# Side-chain replacements in a minibinder against a GCN5-related N-acetyltransferase

A surface that mixes carboxylates with nonpolar side chains poses a chemical problem: a binder must cover the nonpolar groups without leaving nearby charges deprived of both water and a partner. The site considered here, on a GCN5-related N-acetyltransferase from Gammaproteobacteria, is such a surface. The starting design, an 82-residue minibinder, meets it with two helices and a C-terminal loop, or tail.

Target sequence: MISFSPIIDLAASAKLTSVNMREYYERYGVAWDVAAIESQTADLDNFDLIADGVAVGAVRLSYESDCCYLRDLQVAEGYKNRGYGAAAIAKCVQLALSKGARVLKLKVFQISPAYRLYERSGFVVESSDDRFYYMSRVL

Starting binder sequence: NRRARRLMRKIRRLMRRLRMLLRFLREAYRELMSAGGADRAAAYAEYMKVYREAYKTYKYLLAAMAADPDSDSDSDDDEYIL

Predicted structure:
């Protein structure tokens, strides 16, 4: 079972994002340290991803108009490949529906394996640029 | 204008987070006041953790309120958050 718990310690969760995303940030020249991620995410809906009482990841959401944006989805290295990413997306869908959103949107680096997770989870590519796919799922 | 509306939304979201943290701080304070013996140090550490997070959020809120909507935007539109 997976649940969302509001993040109190933003620095700790920003560290998880920084570690998981380091390869992509370095490739694209993004200078996002833990403090930068913390400040950029402070106004989002930030959740720890809890599996059997253990924090296994983080999810960050925002709402604008009738859209929910999945701003960040991270699973800690030791917990990858256990279906937690898919379970987190299913929970995001439930939460977004409860808040009246009609579509869930995200962007993902084209080279990230997460693209396949989103595709399997019902997202379709709406547009792209040289770095990202911009994906959506009608709710 | 669009920049001003985006800044106001950020301020409102930061205020919402601050209200949440203040609620948790009150709960942590009650736990601290009821803690005895070996539990008191851990309760104090938890209270201080929530306090520091609330203070950080307050500083982000002050910075957002002081921002000039007609100057350079510090927004997520240009950033690589996943």
């Amino acid at each position: 079972m997976i649940s969302f718990s509001p993040i109190i310690d933003l620095a700790a969760s920003a560290k998880l994002t920084s570690v998981n995303m380091r390869e992509y940030y370095e490739r694209y020249g993004v200078a996002w340290d833990v403090a930068a991620i913390e400040s950029q995410t402070a106004d989002l809906d930030n959740f720890d991803l809890i599996a059997d009482g253990v924090a296994v990841g983080a999810v960050r959401l925002s709402y604008e108009s009738d859209c929910c944006y999945l701003r960040d989805l991270q699973v800690a290295e030791g917990y990858k490949n256990r279906g937690y990413g898919a379970a987190a997306i299913a929970k995001c869908v439930q939460l977004a529906l409860s808040k009246g959103a009609r579509v869930l949107k995200l962007k993902v680096f084209q080279i990230s394996p997460a693209y396949r997770l989103y595709e399997r989870s019902g997202f379709v590519v709406e547009s792209s640029d040289d770095r990202f796919y911009y994906m959506s799922r009608v709710l | 204008n669009r920049r001003a509306r985006r800044l106001m939304r950020k301020i409102r979201r930061l205020m919402r987070r601050l209200r949440m943290l203040l609620r948790f701080l009150r709960e942590a304070y009650r736990e601290l006041m009821s803690a005895g013996g070996a539990d008191r140090a851990a309760a104090y550490a938890e209270y201080m953790k929530v306090y520091r997070e609330a203070y950080k959020t307050y500083k982000y809120l002050l910075a957002a309120m002081a921002a000039d909507p007609d100057s350079d935007s510090d927004s997520d539109d240009d950033e690589y958050i996943l």

All structures and binding outcomes described here are computed, and none is measured. Each variant carries replacements in the binder and is compared with the parent sequence, the best design up to that point, which changes only where stated.

(1) The first variant changes Arg17 to Val in helix 1 and Tyr80 to Gly in the tail. Arg17 hydrogen-bonds to the backbone of target Ile7 and Ile8, while Tyr80 grazes target Trp32. The variant is predicted to bind far worse and has no reliable placement on the target. Valine cannot supply those hydrogen bonds and glycine may loosen the tail, so either could be responsible.

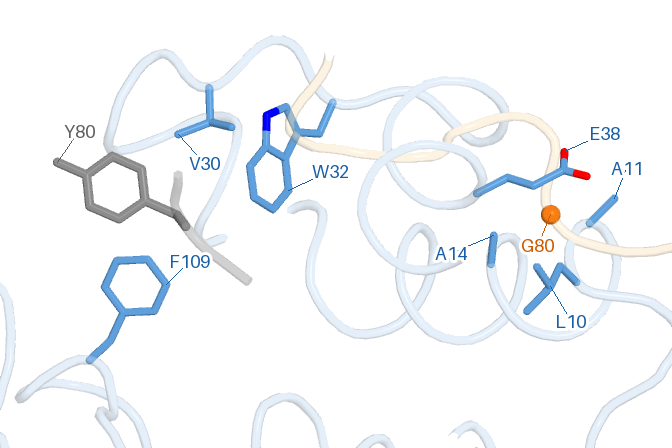
Tyr80 to Gly, overlaid on the parent pose near target Trp32 and Phe109, with the old side chain in gray, the new residue in orange and target residues in blue. Throughout, dashed lines are the polar contacts of just the one model drawn; only those that persist from model to model count as bonds in the text.

(2) Arg13 to Glu in helix 1 is paired with Lys56 to Asn in helix 2. The original residues form salt bridges with target Asp43 and Glu38, respectively. Predicted binding is far worse, and the pose is uncertain. Removing both positive charges while adding a carboxylate beside an acidic surface is a plausible cause.

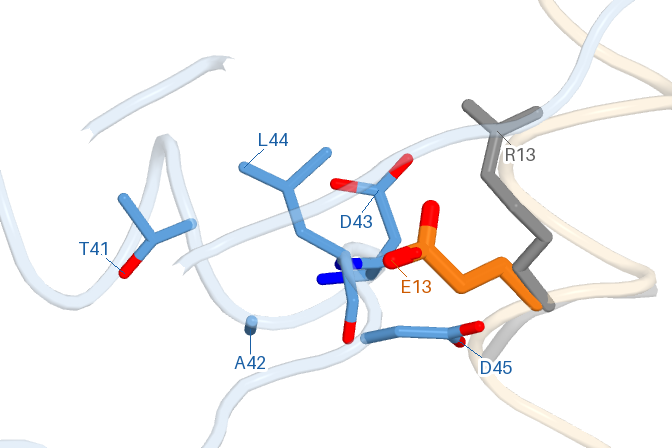
Arg13 to Glu, overlaid on the parent pose near target Asp43 and Asp45.

(3) Lys56 to Ile, made alone, replaces the side chain that lies against target Glu38 and pairs with its charge. This variant is predicted to bind worse, with no dependable pose. The loss probably reflects the salt bridge, which a hydrocarbon cannot form.

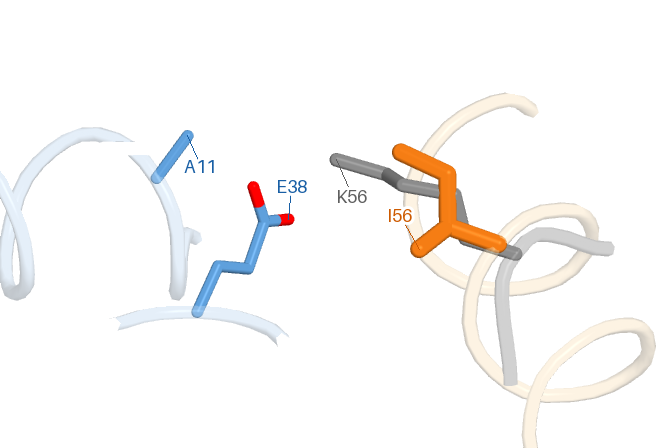
Lys56 to Ile, with target Ala11 and Glu38.

(4) This variant combines Leu14 to Lys in helix 1, Val50 to Tyr in helix 2 and Glu79 to Tyr in the tail. Leu14 rests on target Ala42 and Asp43, Val50 brushes target Ile8, and Glu79 lies against target Trp32. The combination is predicted to bind far worse. No convincing complex emerges, so a partly buried lysine or crowding by either tyrosine remains conjecture.

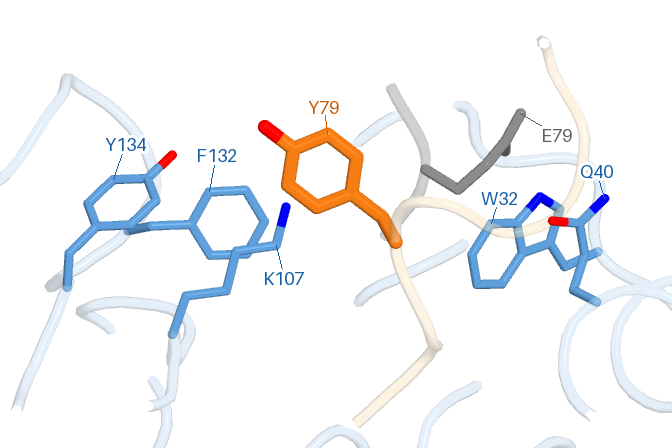
Glu79 to Tyr, overlaid on the parent pose near target Trp32, Gln40 and Lys107.

(5) Tyr80 to Gln and Ile81 to Val alter neighboring tail positions. Tyr80 has only marginal contact with target Trp32, whereas Ile81 sits against target Trp32 and Arg71. The pair is predicted to bind far worse and cannot be placed with confidence. Both replacements reduce nonpolar surface, which the tail may need in order to settle.

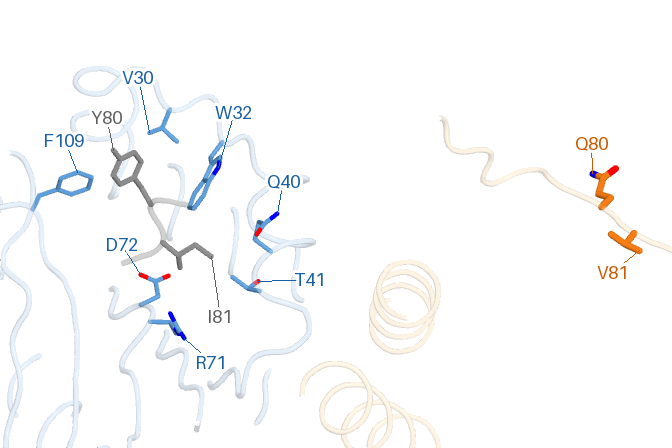
Tyr80 to Gln and Ile81 to Val, overlaid on the parent pose near target Trp32 and Arg71.

(6) Glu53 to Phe removes a helix 2 carboxylate that touches target Ile8 and Asp9 and lies near the like charges of target Asp9 and Glu38. The variant is predicted to bind worse. Phe53 still touches Ile8 and Asp9, so the contacts offer little explanation. A large nonpolar ring may suit this polar spot poorly enough to outweigh any relief of repulsion.

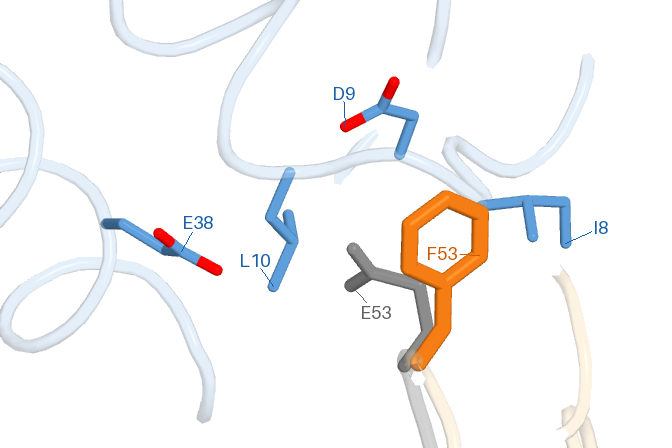
Glu53 to Phe, with target Ile8, Asp9 and Glu38.

(7) Leu14 to His accompanies Tyr60 to Arg in helix 2. Leu14 contacts target Ala42 and Asp43, and Tyr60 covers target Ser39 and Ala42. Predicted binding is about the same. His14 keeps the leucine's partners, Arg60 retains Ala42 and forms a salt bridge with target Glu38, and binder Ile81 gains target Asp72. The new ion pair may simply offset lost packing.

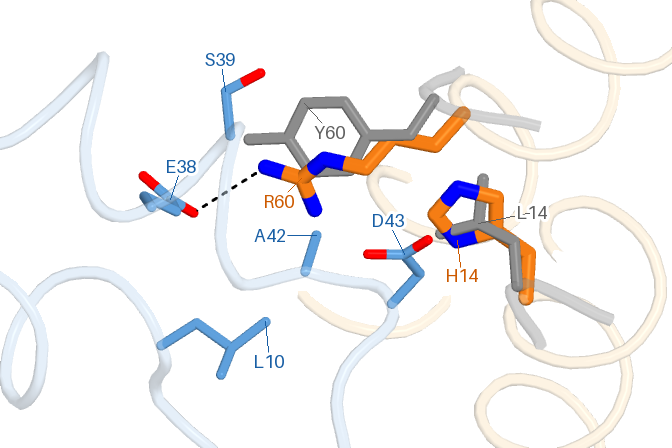
Tyr60 to Arg and Leu14 to His, with target Glu38, Ser39, Ala42 and Asp43.

(8) Ile81 to Val, on its own, shortens the side chain lying against target Trp32 and Arg71. The variant is predicted to bind about as well as the parent sequence. Val81 contacts target Thr17, Trp32, Ile37 and Asp72, and its backbone hydrogen-bonds to target Tyr25. This tolerance implicates Tyr80 to Gln, alone or in combination, in the loss seen in variant 5.

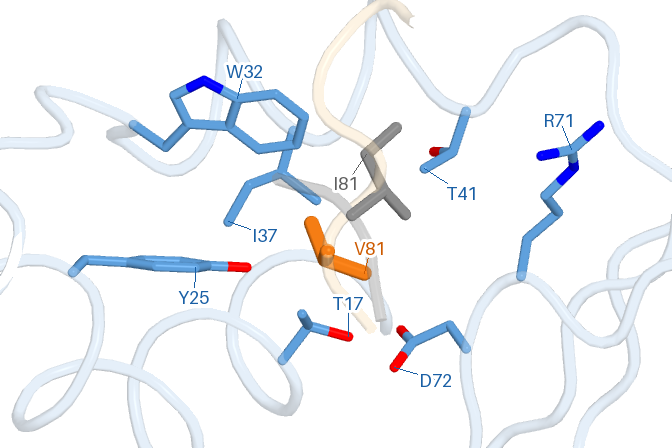
Ile81 to Val, with target Thr17, Tyr25, Trp32, Ile37 and Asp72.

(9) Asp76 to Glu and Glu79 to Arg both fall in the tail, where Asp76 has no persistent partner and Glu79 touches target Trp32. Binding is predicted to be essentially unchanged. Glu76 remains free and Arg79 only skims target Arg71, suggesting that a negative charge at position 79 is dispensable.

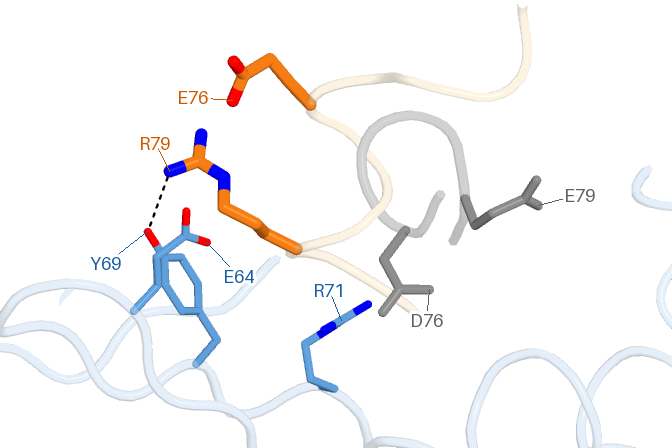
Glu79 to Arg and Asp76 to Glu, with the parent binder overlaid on the new pose near target Glu64, Tyr69 and Arg71.

(10) Glu79 to Leu, Ile81 to Phe and Leu82 to Phe are made together. Glu79 and Ile81 share target Trp32, Ile81 also meets target Arg71, and Leu82 touches target Met21 while forming a main-chain hydrogen bond with Arg71. This variant is predicted to bind better and becomes the parent sequence. Leu79 lies against target Tyr69 and Arg71, and Phe81 against target Leu70, Arg71, Leu106 and Lys107. Phe82 keeps the main-chain bond, adds one from its backbone to target Tyr25, and nestles among target Trp32, Ile37, Gln40, Thr41 and Asp72. A more hydrophobic tail probably fills this region better, although no single replacement can be credited.

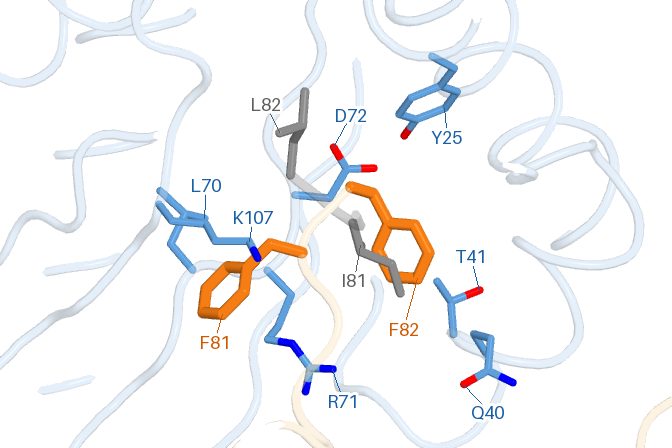
Leu82 to Phe and Ile81 to Phe, with target Tyr25, Leu70, Arg71, Asp72 and Lys107.

(11) Glu53 to Asn replaces the carboxylate near target Asp9 and Glu38, which in this parent touches target Ile8 and Asp9 and hydrogen-bonds to the backbone of target Leu10. Better binding is predicted, and the replacement is carried forward. Asn53 retains Ile8 and the Leu10 bond. The pose shifts, bringing binder Met20 onto target Pro6, while binder Leu79 takes over from Phe82 at target Trp32. Unlike phenylalanine, a small amide can remove the repulsion and still bond to the backbone, which likely explains the gain.

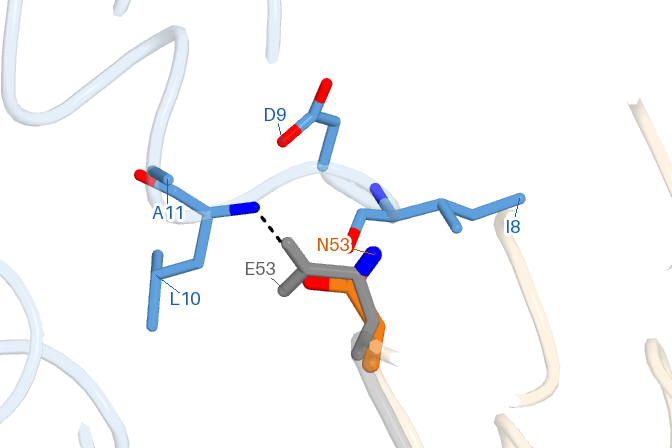
Glu53 to Asn, with target Ile8, Asp9 and Leu10.

(12) Arg13 to Gly is combined with Lys49 to Leu in helix 2. Arg13 forms a salt bridge with target Asp43, and Lys49 leans on target Asp9. The variant is predicted to bind better, and both replacements enter the parent sequence. Gly13 scarcely reaches target Ala42 and Asp43, Leu49 stays on Asp9, and binder Arg17 gains packing against target Leu10 and Ala42. The helices may seat more snugly, though the two contributions are not separated. The Arg13 bridge thus appears dispensable here, so variant 2 more likely suffers from the added carboxylate or the loss of Lys56.

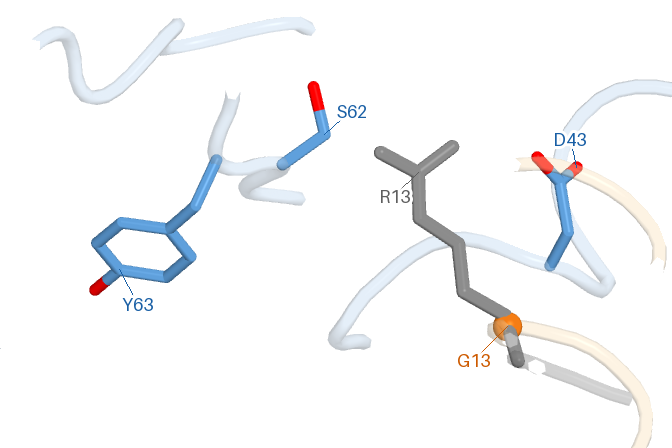
Arg13 to Gly, with target Asp43, Ser62 and Tyr63.

(13) Arg16 to Lys in helix 1 is paired with Lys59 to Glu in helix 2. Arg16 forms a salt bridge with target Asp45, whereas Lys59 makes no lasting contact. Predicted binding hardly changes. Lys16 preserves the bridge, although near the like charge of target Lys99, and Glu59 stays unengaged. Either cation seems adequate at position 16.

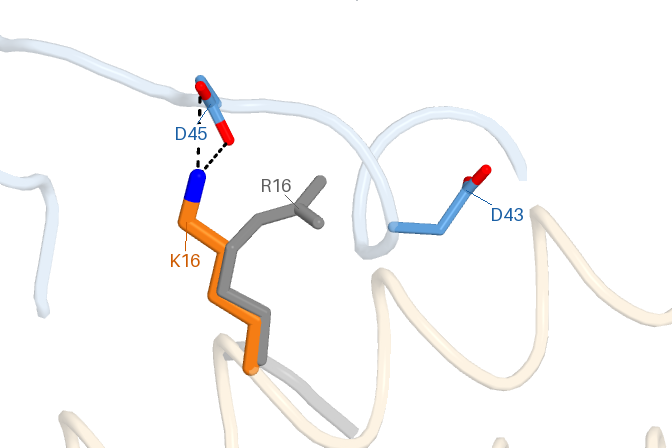
Arg16 to Lys, with target Asp43 and Asp45.

(14) Phe24 to Tyr alters a helix 1 contact with target Ile8, and Asp72 to Met alters a binder loop residue with no regular partner. The variant is predicted to bind much like the parent sequence. Tyr24 still covers Ile8 and Met72 finds no partner, so the retained ring presumably does the same work.

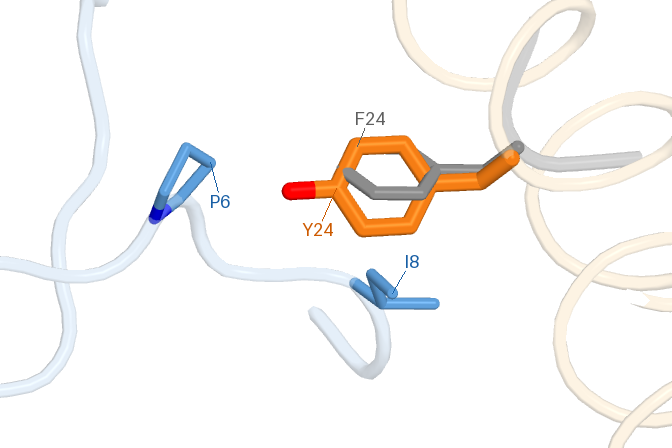
Phe24 to Tyr, with target Pro6 and Ile8.

(15) Arg9 to Asn in helix 1 comes with Phe82 to Met. Arg9 pairs with target Glu64, and Phe82, in the current parent, touches target Met21 and Lys80. No clear change in binding is predicted. Asn9 only brushes Glu64, while Met82 contacts target Asp72 and Leu73 and hydrogen-bonds through its backbone to target Tyr118. The salt bridge may contribute little, or the new tail contacts may compensate.

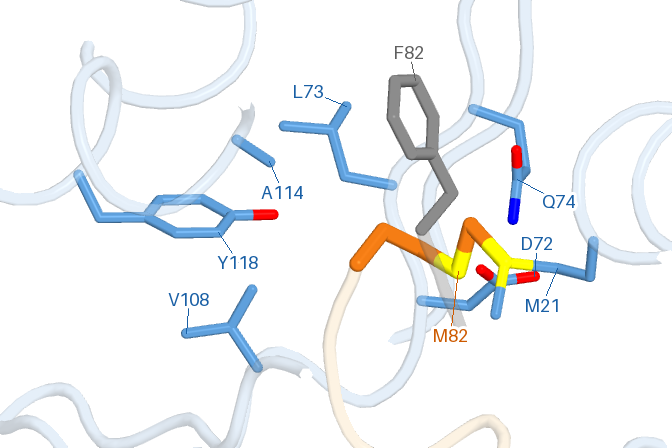
Phe82 to Met, with target Met21, Asp72, Leu73 and Tyr118.

(16) Arg16 to Lys and Phe24 to Tyr are joined by Asp68 to Pro in the loop. Arg16 pairs with target Asp45, Phe24 covers target Ile8, and Asp68 has no stable contact. The prediction is again for similar binding. Lys16 and Tyr24 keep those partners, as expected of conservative replacements, while binder Phe82 moves from target Met21 to target Arg71 and Asp72.

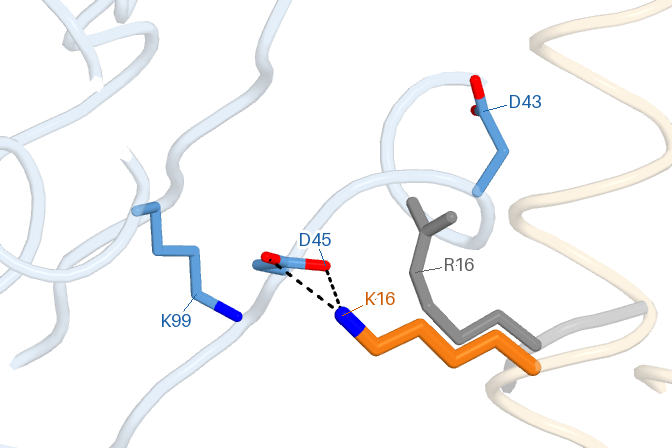
Arg16 to Lys, with target Asp43, Asp45 and Lys99.

(17) Asp76 to Glu and Phe82 to Met replace an unengaged tail residue and the ring that touches target Met21 and Lys80. Predicted binding stays about level. Glu76 grazes target Gln40, and Met82 lies among target Leu70, Asp72, Leu73 and Tyr118, with a main-chain bond to target Phe109. The terminal residue appears to have several comparable resting places.

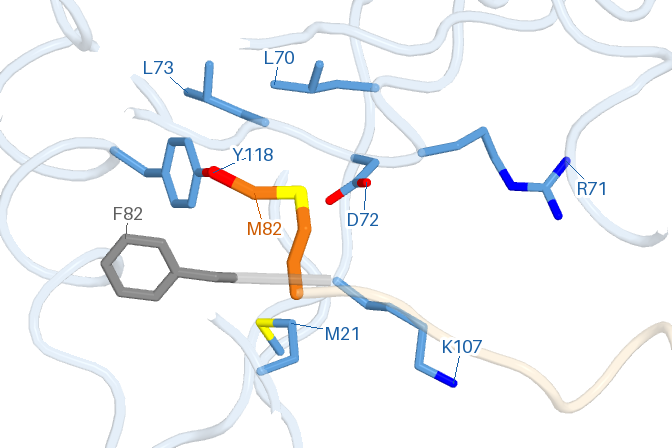
Phe82 to Met, with target Leu70, Asp72, Leu73 and Tyr118.

(18) Arg9 to Glu, Asp76 to Glu and Phe82 to Met are combined. Arg9 pairs with target Glu64, Asp76 is free, and Phe82 meets target Met21 and Lys80. This variant is predicted to bind comparably to the parent sequence. Neither glutamate holds a contact, Met82 touches target Met21 and Tyr24 with a backbone bond to target Tyr118, and binder Phe81 gains packing against target Arg71. Tolerance of a charge reversal suggests that the Glu64 bridge is peripheral.

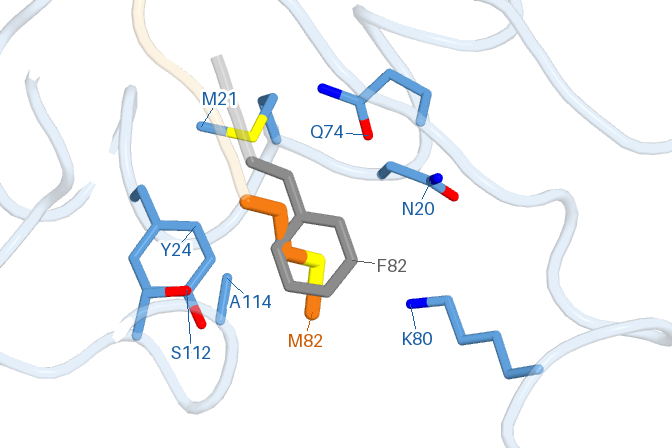
Phe82 to Met, with target Met21, Tyr24 and Lys80.

(19) Asp68 to Pro, alone, changes a loop position with no consistent target contact. Binding is predicted to remain much the same. Pro68 is likewise unengaged, while binder Tyr80 loses target Lys107 and binder Phe82 loses target Met21, implying that neither contact is critical.

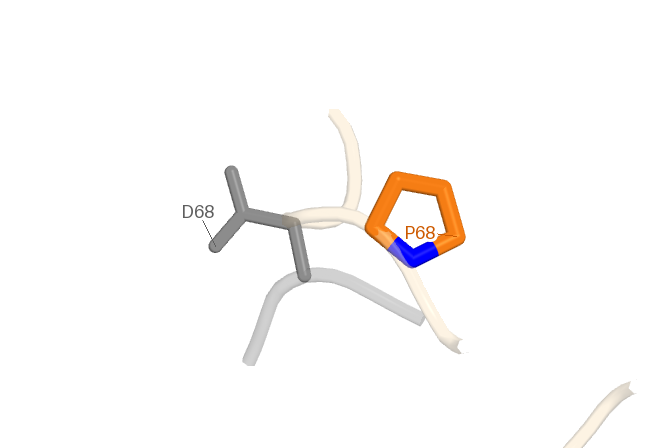
Asp68 to Pro, with no target residue near enough to be drawn.

The best design overall is variant 12, which is predicted to bind far better than the starting design and has a confidently modelled interface. It carries Arg13 to Gly, Lys49 to Leu, Glu53 to Asn, Glu79 to Leu, Ile81 to Phe and Leu82 to Phe.

Final binder sequence: NRRARRLMRKIRGLMRRLRMLLRFLREAYRELMSAGGADRAAAYAEYMLVYRNAYKTYKYLLAAMAADPDSDSDSDDDLYFF

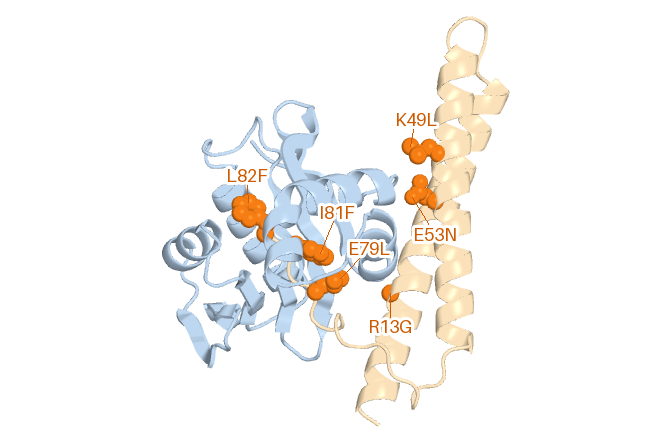
The final complex, with the target in pale blue, the binder in pale orange and the side chains that differ from the start as orange spheres.

On the helices, the predictions favor nonpolar side chains around target Ile8, supplied by binder Leu21, Phe24 and Val50, together with hydrogen bonds from binder Arg17 and Asn53 to the adjacent target backbone. At position 53, a small neutral amide is preferred to a carboxylate or a phenyl ring. Positive charge is favored selectively: binder Lys56 opposite target Glu38 has the clearest support, either cation serves at position 16, and positions 9 and 13 can do without one. Binder Leu14 and Tyr60 cover target Ala42, with histidine and arginine tolerated there as a pair.

In the tail, the predictions favor large hydrophobic residues at positions 79 to 82. In the final model, binder Leu79 meets target Trp32, and binder Phe81 sits among target Thr17, Met21, Tyr25 and Ile37 with a main-chain bond to target Arg71. Position 82 accepts phenylalanine or methionine. Because these contacts shift between models, the tail's chemistry is better supported than its exact placement. The predictions argue against giving up Lys56 and, less certainly because the evidence comes from combined replacements, against losing Arg17 or Tyr80, or introducing glutamate at position 13, lysine at 14, or tyrosine at 50 or 79.